Single and Combined Mutations in a Nanobody Modelled Against a SnoaL-like Domain

Target, a SnoaL-like domain-containing protein from Gammaproteobacteria: MDIEFAKNFSEEWIAAWNCHDIEQIISHYAAELEFTSPLIVARYADPDGTIYSREKLREYFLIGLTNNPALVFKLKQLLLGVNSLTLYYQNARGGETAECFEFNQNNKVIRSVSCYSF

Starting nanobody (VHH), the first incumbent: EVQLVESGGGLVQAGGSLRLSCAASGSISRILASRWYRQAPGKQRELVASISRLGRIKYVDSVKGRFTISRDNAENTLYLQMNSLKPEDTAVYYCWDLRKGDSEKKYWGQGTQVTVSS

A model of the two together, with the target as the first chain:
Amino acid sequence: MDIEFAKNFSEEWIAAWNCHDIEQIISHYAAELEFTSPLIVARYADPDGTIYSREKLREYFLIGLTNNPALVFKLKQLLLGVNSLTLYYQNARGGETAECFEFNQNNKVIRSVSCYSF
Amino acid sequence: EVQLVESGGGLVQAGGSLRLSCAASGSISRILASRWYRQAPGKQRELVASISRLGRIKYVDSVKGRFTISRDNAENTLYLQMNSLKPEDTAVYYCWDLRKGDSEKKYWGQGTQVTVSS
């Protein structure tokens, strides 16, 4: 994973969320992707827990922003993997999130997994 | 439009095996995910197994280790290999596709009966 890209992505992704800028947030993602979260399992009663398109992911993220107008993420650590990275950050729920991202050749997110402290 | 047709159901003794197939036809659009659901008499339809475009596979706990989902993209066919069948596996099995043409759309098959005798 290119370290300069990873640093720029982490800063831009966190800033986009902290500005509540849905268009900037979603611009990081491919048109078709796989985003998995325990919050999706809970919200939709779907044990697959996965969203498969950027259009549906935009809808999901927008609900999260609308329901959390004071949302602020605080990045704690950037971890690098093979064509992947993980952002470990203080979330808006009083805990931490580890958000894993995998990228395509155009540097867009094609797979993401959210893991939560409780 | 995409049409899904299941086959391979039938009557089998406990401990036996069956292989279900689901053939897709019509105006085939890009696959995002495929699933098998089942509905036992008097129960709600439940997820059995899923496979995503990126090859990510999930099973409900009650079938894990006994059932195998797979997909042949060249033949546009979804499979469910069912081994070590139990009477509680008795249900109508439905295939389900999530596909992206102009928009994201769900397609259901009409179902195939699986009956497991004790």

Both chains are numbered sequentially as shown. The structures and the binding outcomes below are all computed; none has been measured.

The site on the target is largely acidic. E32, E34, D46, D48 and E55 supply negative charge, Y52 and P47 offer surfaces for packing, and K56 and R111 are the basic exceptions. In the starting model, binder R30 pairs with E32 and R35 with D46 and D48. L32, A33 and L98 pack on Y52, and L47 packs on P47. In CDR2, S52 hydrogen-bonds to E34, as do the backbones of R53 and L54, while K58 reaches the backbone of P47. R56 lies against R111, a neighbour of like charge. In CDR3, E104 hydrogen-bonds to S53 and packs on K56.

1. The first candidate joins A33V in CDR1, R53K in CDR2 and K100Y in CDR3. A33 packs on Y52, R53 bonds to E34 through its backbone, and K100 only grazes E32. Versus the incumbent, the A33V + R53K + K100Y candidate is probably the stronger binder, and it becomes the new incumbent. V33 keeps the Y52 contact, K53 adds a salt bridge with E32, and Y100 packs on E32 and S53. R35 loses its salt bridge with D46, and L47 its packing on P47. The broad tyrosine ring plausibly helps, but the three mutations are not separated.

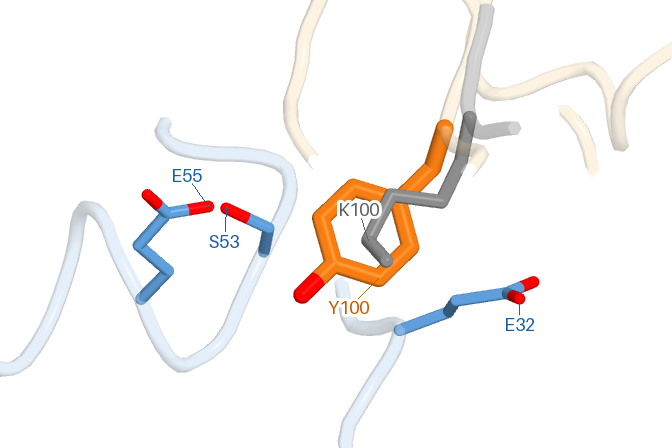
Close-up of K100Y, with the old side chain gray, the new one orange and target residues E32, S53 and E55 blue. Each close-up shows one of several predicted models, with close polar atoms joined by dashes; the text goes by what most predictions agree on, which may be fewer bonds.

2. The second candidate carries S103G alone. S103, in CDR3, makes only a marginal contact with target E55. The entry is a variant, the change is S103G, and the predicted verdict is neutral for binding; the incumbent stays. G103 has no steady contact, while neighbouring Y100 now packs on and hydrogen-bonds to E55. A side chain that contributes little can presumably be removed at little cost.

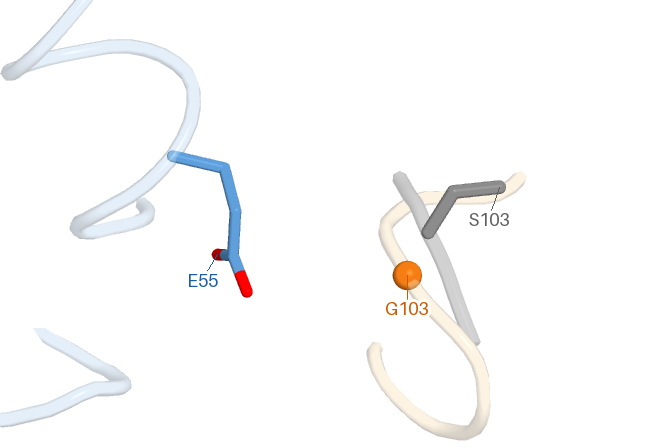
Close-up of S103G, with target residue E55.

3. Next come R30K and V33F, both in CDR1. R30 packs on E32 and forms a salt bridge with it; V33 packs on Y52. The R30K + V33F candidate's affinity for the target is predicted to decrease greatly, so the incumbent stays. The model finds no reliable placement, leaving no new contacts to read. Lysine keeps the positive charge, so the bulk of phenylalanine is the likelier problem, though the pair is not separated.

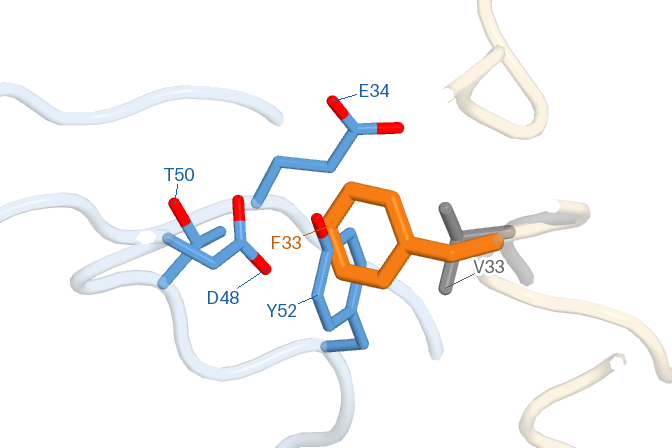
Close-up of V33F laid onto the earlier design's pose, with target residues E34, D48, T50 and Y52.

4. The fourth candidate is the single CDR2 mutation R56W. R56 forms a salt bridge with E34 and packs on R111 despite the like charge. Judged against the incumbent, R56W is predicted to confer greatly diminished binding to the target, and it is not carried forward. No dependable pose emerges. Tryptophan has no positive charge to pair with E34, which probably matters more than any relief from R111.

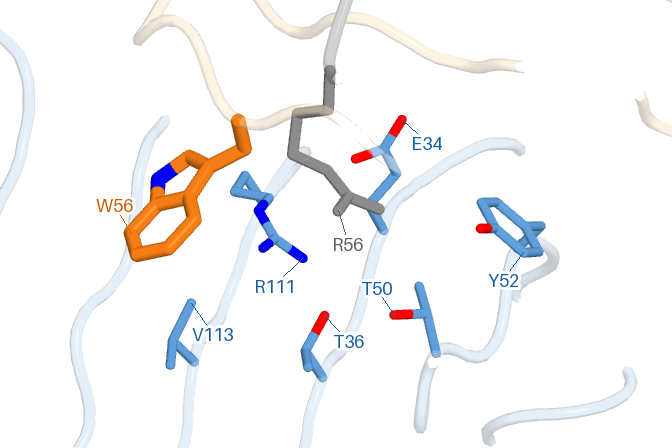
Close-up of R56W, with target residues E34, T36, T50, Y52, R111 and V113.

5. Here S52L, L98N and Y100K are examined together. S52 hydrogen-bonds to E34, L98 packs on Y52, and Y100 packs on E32 and S53. Binding to the target is predicted to be strongly diminished by the combination, and the incumbent stays. The binder is not placed reliably. Leucine cannot replace the serine hydrogen bond, and asparagine is a poorer greasy partner for Y52; either could contribute, and the blame cannot be divided.

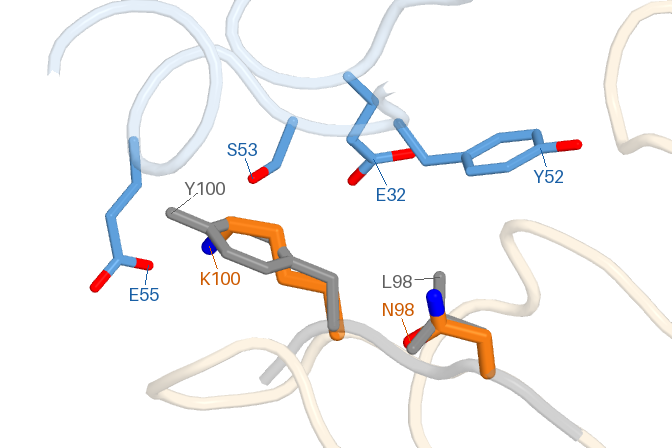
Close-up of Y100K and L98N laid onto the earlier design's pose, with target residues E32, Y52, S53 and E55.

6. This candidate pairs R30L with S103D. R30 packs on E32 and forms a salt bridge with it, while S103 lies at the margin near E55. Versus the incumbent, the R30L + S103D candidate is probably the weaker binder, by a clear but not extreme margin; the incumbent stays. L30 still packs on E32 but cannot form the salt bridge, and D103 finds no steady contact. The lost charge pair is a likely cause, although S103D also adds negative charge near an acidic site.

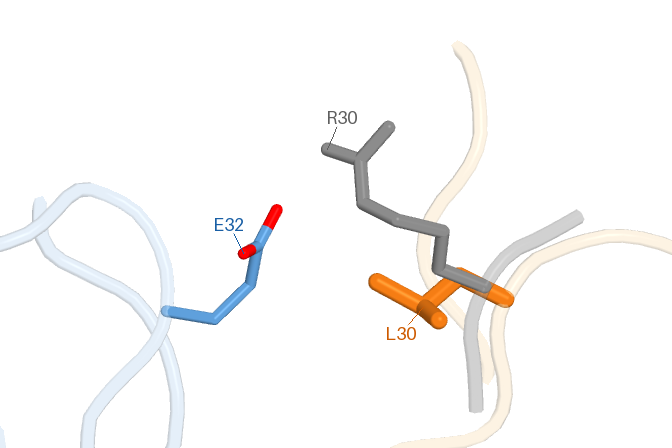
Close-up of R30L, with target residue E32.

7. Three mutations follow: R35I in CDR1, K58R in CDR2 and S103F in CDR3. R35 packs on D48 and forms a salt bridge with it, K58 grazes P47 and D48, and S103 grazes E55. The entry is a variant, the change is R35I + K58R + S103F, and the predicted verdict is strongly destabilizing for binding. The incumbent stays. With no trustworthy pose, the contacts explain little; isoleucine's inability to pair with D48 is one plausible factor.

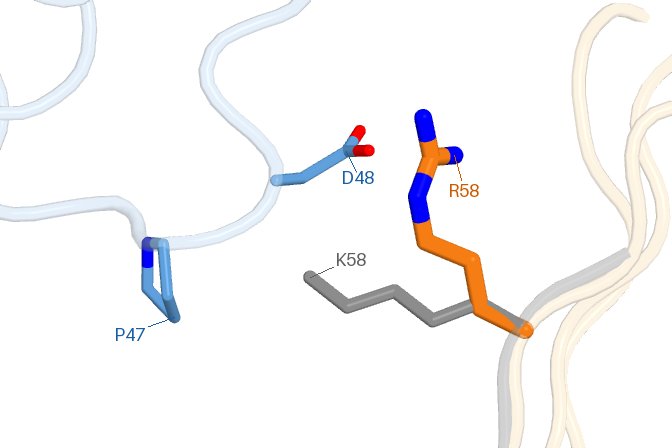
Close-up of K58R laid onto the earlier design's pose, with target residues P47 and D48.

8. The next candidate combines L32A, R56P and S103D. L32 packs on E32 and Y52, R56 pairs with E34 and packs on R111, and S103 is peripheral. The candidate's affinity for the target is predicted to decrease greatly, and the incumbent is retained. No reliable pose is available. Alanine offers less surface to Y52 and proline no charge to E34, so both are suspects, neither of them isolated.

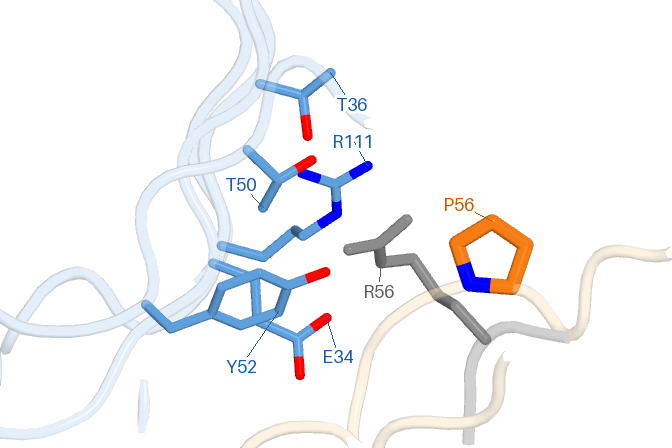
Close-up of R56P laid onto the earlier design's pose, with target residues E34, T36, T50, Y52 and R111.

9. L54E in CDR2 is now joined to S103G. L54 packs on E34 and R111, and its backbone hydrogen-bonds to E34. Judged against the incumbent, L54E + S103G is predicted to confer greatly diminished binding to the target, and the incumbent stays. E54 merely grazes E34, the K53 backbone loses its bond to E34, and E104 no longer packs on K56, despite a regained R35 salt bridge with D46. S103G alone was neutral on this same incumbent, which points to L54E; an acid facing E34 is probably repelled.

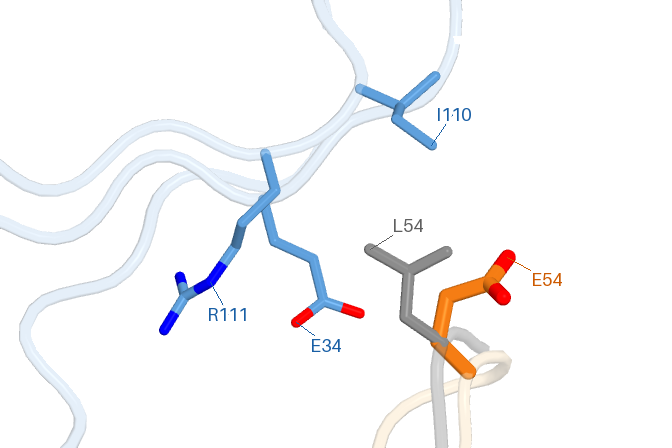
Close-up of L54E, with target residues E34, I110 and R111.

10. Here V33F, S52G and R56W are examined together. V33 packs on Y52, S52 hydrogen-bonds to E34, and R56 pairs with E34 while lying against R111. Binding to the target is predicted to be strongly diminished by the combination, and the incumbent stays. The pose is again unreliable. R56W alone was already predicted to be severely harmful on this incumbent, so the loss of its charge may suffice, and the other two cannot be judged.

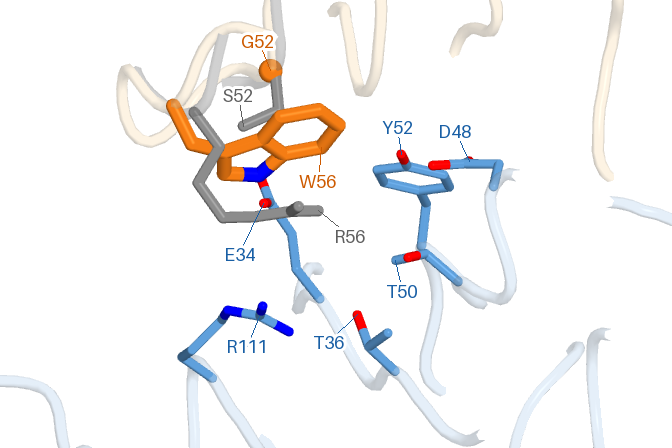
Close-up of R56W and S52G laid onto the earlier design's pose, with target residues E34, T36, D48, T50, Y52 and R111.

11. Attention turns to D102G and K106E, two CDR3 positions with no steady target contact. Versus the incumbent, the D102G + K106E candidate is probably the stronger binder, and both mutations are carried forward in a new incumbent. G102 now grazes E55, while E106 still touches nothing steadily. These contacts do not explain the gain, nor does the candidate show which mutation supplies it.

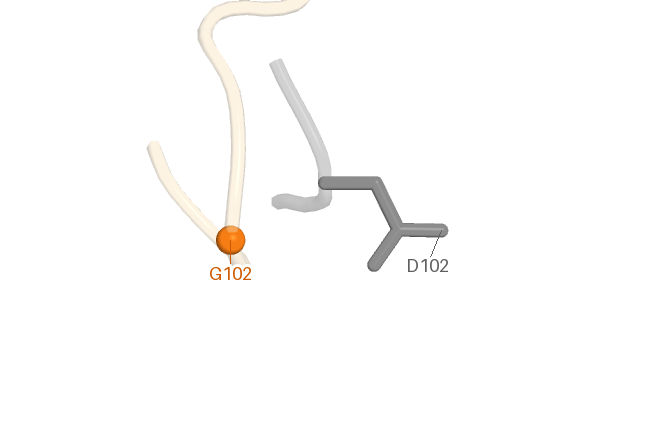
Close-up of D102G, with no target residue close enough to be drawn.

12. L32H in CDR1 is paired with Y100H in CDR3. L32 packs on E32 and Y52; Y100 packs on E32 and S53. The entry is a variant, the change is L32H + Y100H, and the predicted verdict is strongly destabilizing for binding. The incumbent stays. No firm pose is found. Histidine is more polar than leucine and smaller than tyrosine, so weaker packing at either position is a reasonable inference.

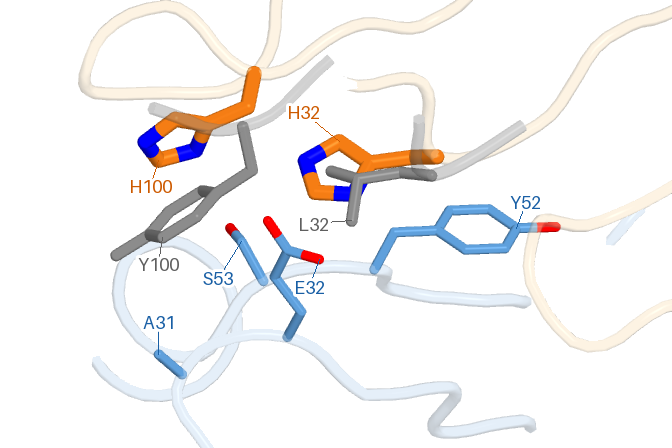
Close-up of L32H and Y100H, with target residues A31, E32, Y52 and S53.

13. This candidate brings together R30Y, R56A and L98V. R30 pairs with E32; R56 pairs with E34, hydrogen-bonds to Y52 and packs on R111; L98 packs on Y52. The candidate's affinity for the target is predicted to decrease greatly, and the incumbent stays. The model gives no dependable placement. Two positive charges facing an acidic surface are lost at once, a likely though unseparated cause.

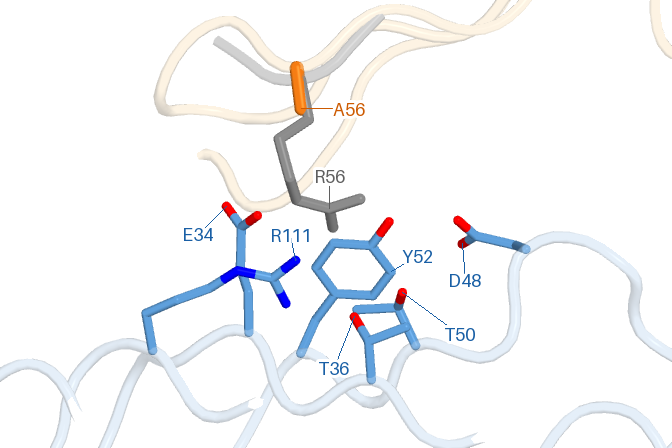
Close-up of R56A laid onto the earlier design's pose, with target residues E34, T36, D48, T50, Y52 and R111.

14. K53R, L54E and G102D are combined next. K53 forms a salt bridge with E32, L54 packs on E34 and R111, and G102 grazes E55. Judged against the incumbent, K53R + L54E + G102D is predicted to confer greatly diminished binding to the target, and it is set aside. No reliable pose results. K53R preserves charge, whereas L54E again sets an acid near E34, making it the leading suspect.

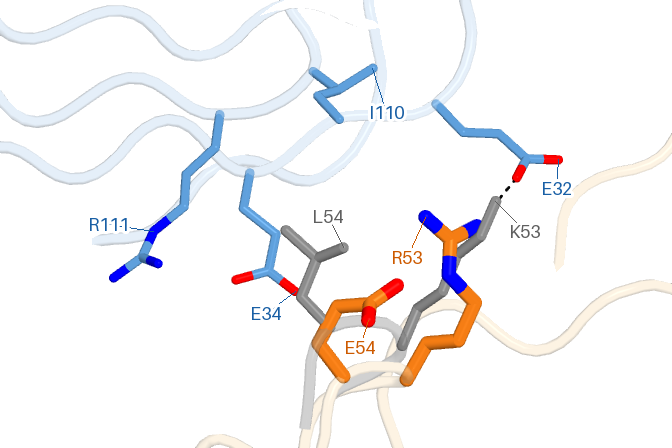
Close-up of L54E and K53R, with target residues E32, E34, I110 and R111.

15. Here K58Y is examined alone. K58, in CDR2, hydrogen-bonds to the backbone of P47. Binding to the target is predicted to be enhanced by the mutation, and Y58 enters the new incumbent. Y58 packs on P47 instead. R35 regains its salt bridge with D46, S52 packs on Y52, and the E104 backbone bonds to E55. An aromatic ring suits a proline surface, which probably outweighs the lost hydrogen bond.

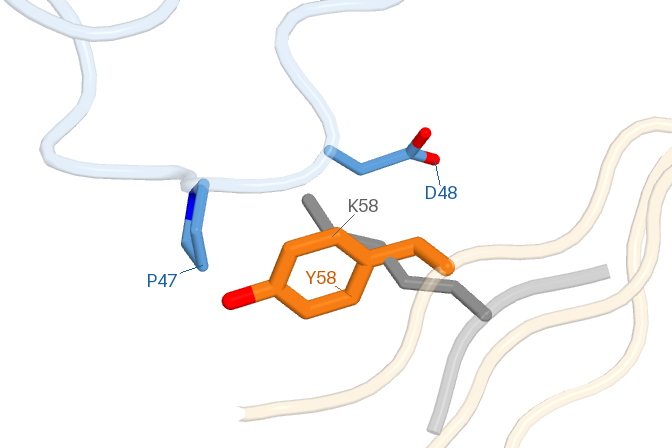
Close-up of K58Y, with target residues P47 and D48.

16. The single mutation S52W follows. S52 hydrogen-bonds to E34 and packs on Y52. Versus the incumbent, the S52W candidate is probably a much weaker binder, and the incumbent stays. No trustworthy pose is obtained. Tryptophan lacks the serine hydroxyl and is far larger, so a lost hydrogen bond, crowding or both may be responsible.

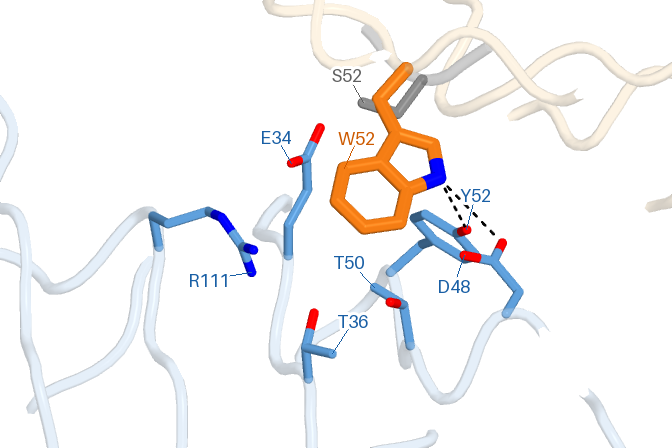
Close-up of S52W, with target residues E34, T36, D48, T50, Y52 and R111.

17. Y58K, Y100K and G102D are made together. Y58 packs on P47, Y100 packs on A31, E32 and S53, and G102 grazes E55. The entry is a variant, the change is Y58K + Y100K + G102D, and the predicted verdict is strongly destabilizing for binding. The incumbent stays. K58 recovers hydrogen bonds to the backbones of P47 and D48, but K100 only grazes E32 and E55, and D102 touches nothing steadily. R56 also loses its hydrogen bond to T50. Lysine cannot supply the lost aromatic packing, a likely part of the decline.

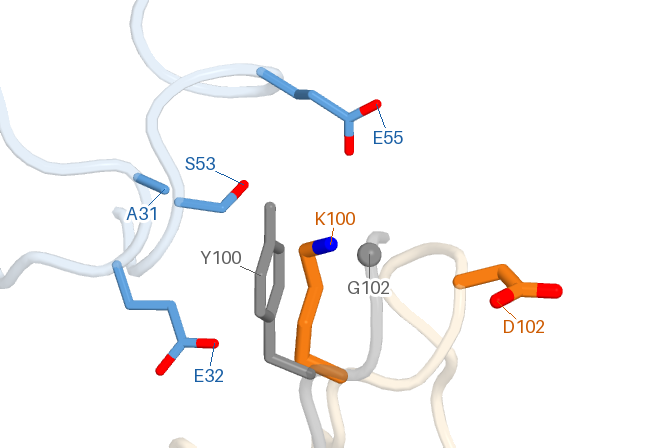
Close-up of Y100K and G102D, with target residues A31, E32, S53 and E55.

The best design overall is therefore the incumbent set by K58Y, carrying A33V, R53K, K58Y, K100Y, D102G and K106E. It is predicted to bind far better than the starting nanobody: EVQLVESGGGLVQAGGSLRLSCAASGSISRILVSRWYRQAPGKQRELVASISKLGRIYYVDSVKGRFTISRDNAENTLYLQMNSLKPEDTAVYYCWDLRYGGSEKEYWGQGTQVTVSS

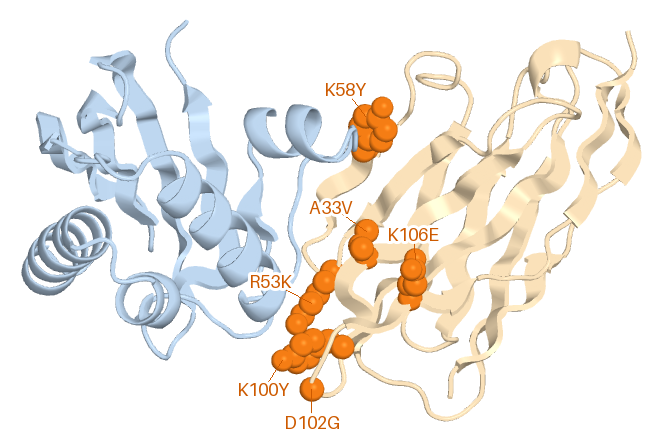
The whole final complex, target pale blue and binder pale orange, with the side chains that differ from the start as orange spheres.

The predictions favor a binder that meets this acidic site with positive charge and packs against its exposed rings and proline. R56 is the clearest charged position: tryptophan alone is severely harmful, and proline and alanine fail in combinations. R30 and R35 appear to want their charge too, and K53 pairs with E32, though none of these was tested alone. Position 52 favors a small side chain that can hydrogen-bond to E34; tryptophan fails alone, and leucine and glycine fail in company. Position 54 favors leucine, and an acid there is best avoided. L32 and L98 seem to need greasy bulk against Y52, and valine serves at 33 where phenylalanine appears only in failures; this evidence comes from combinations. Tyrosine is favored at 58, on P47, and probably at 100, beside E32 and S53. Position 103 tolerates glycine, while the benefit of G102 and E106 remains unexplained.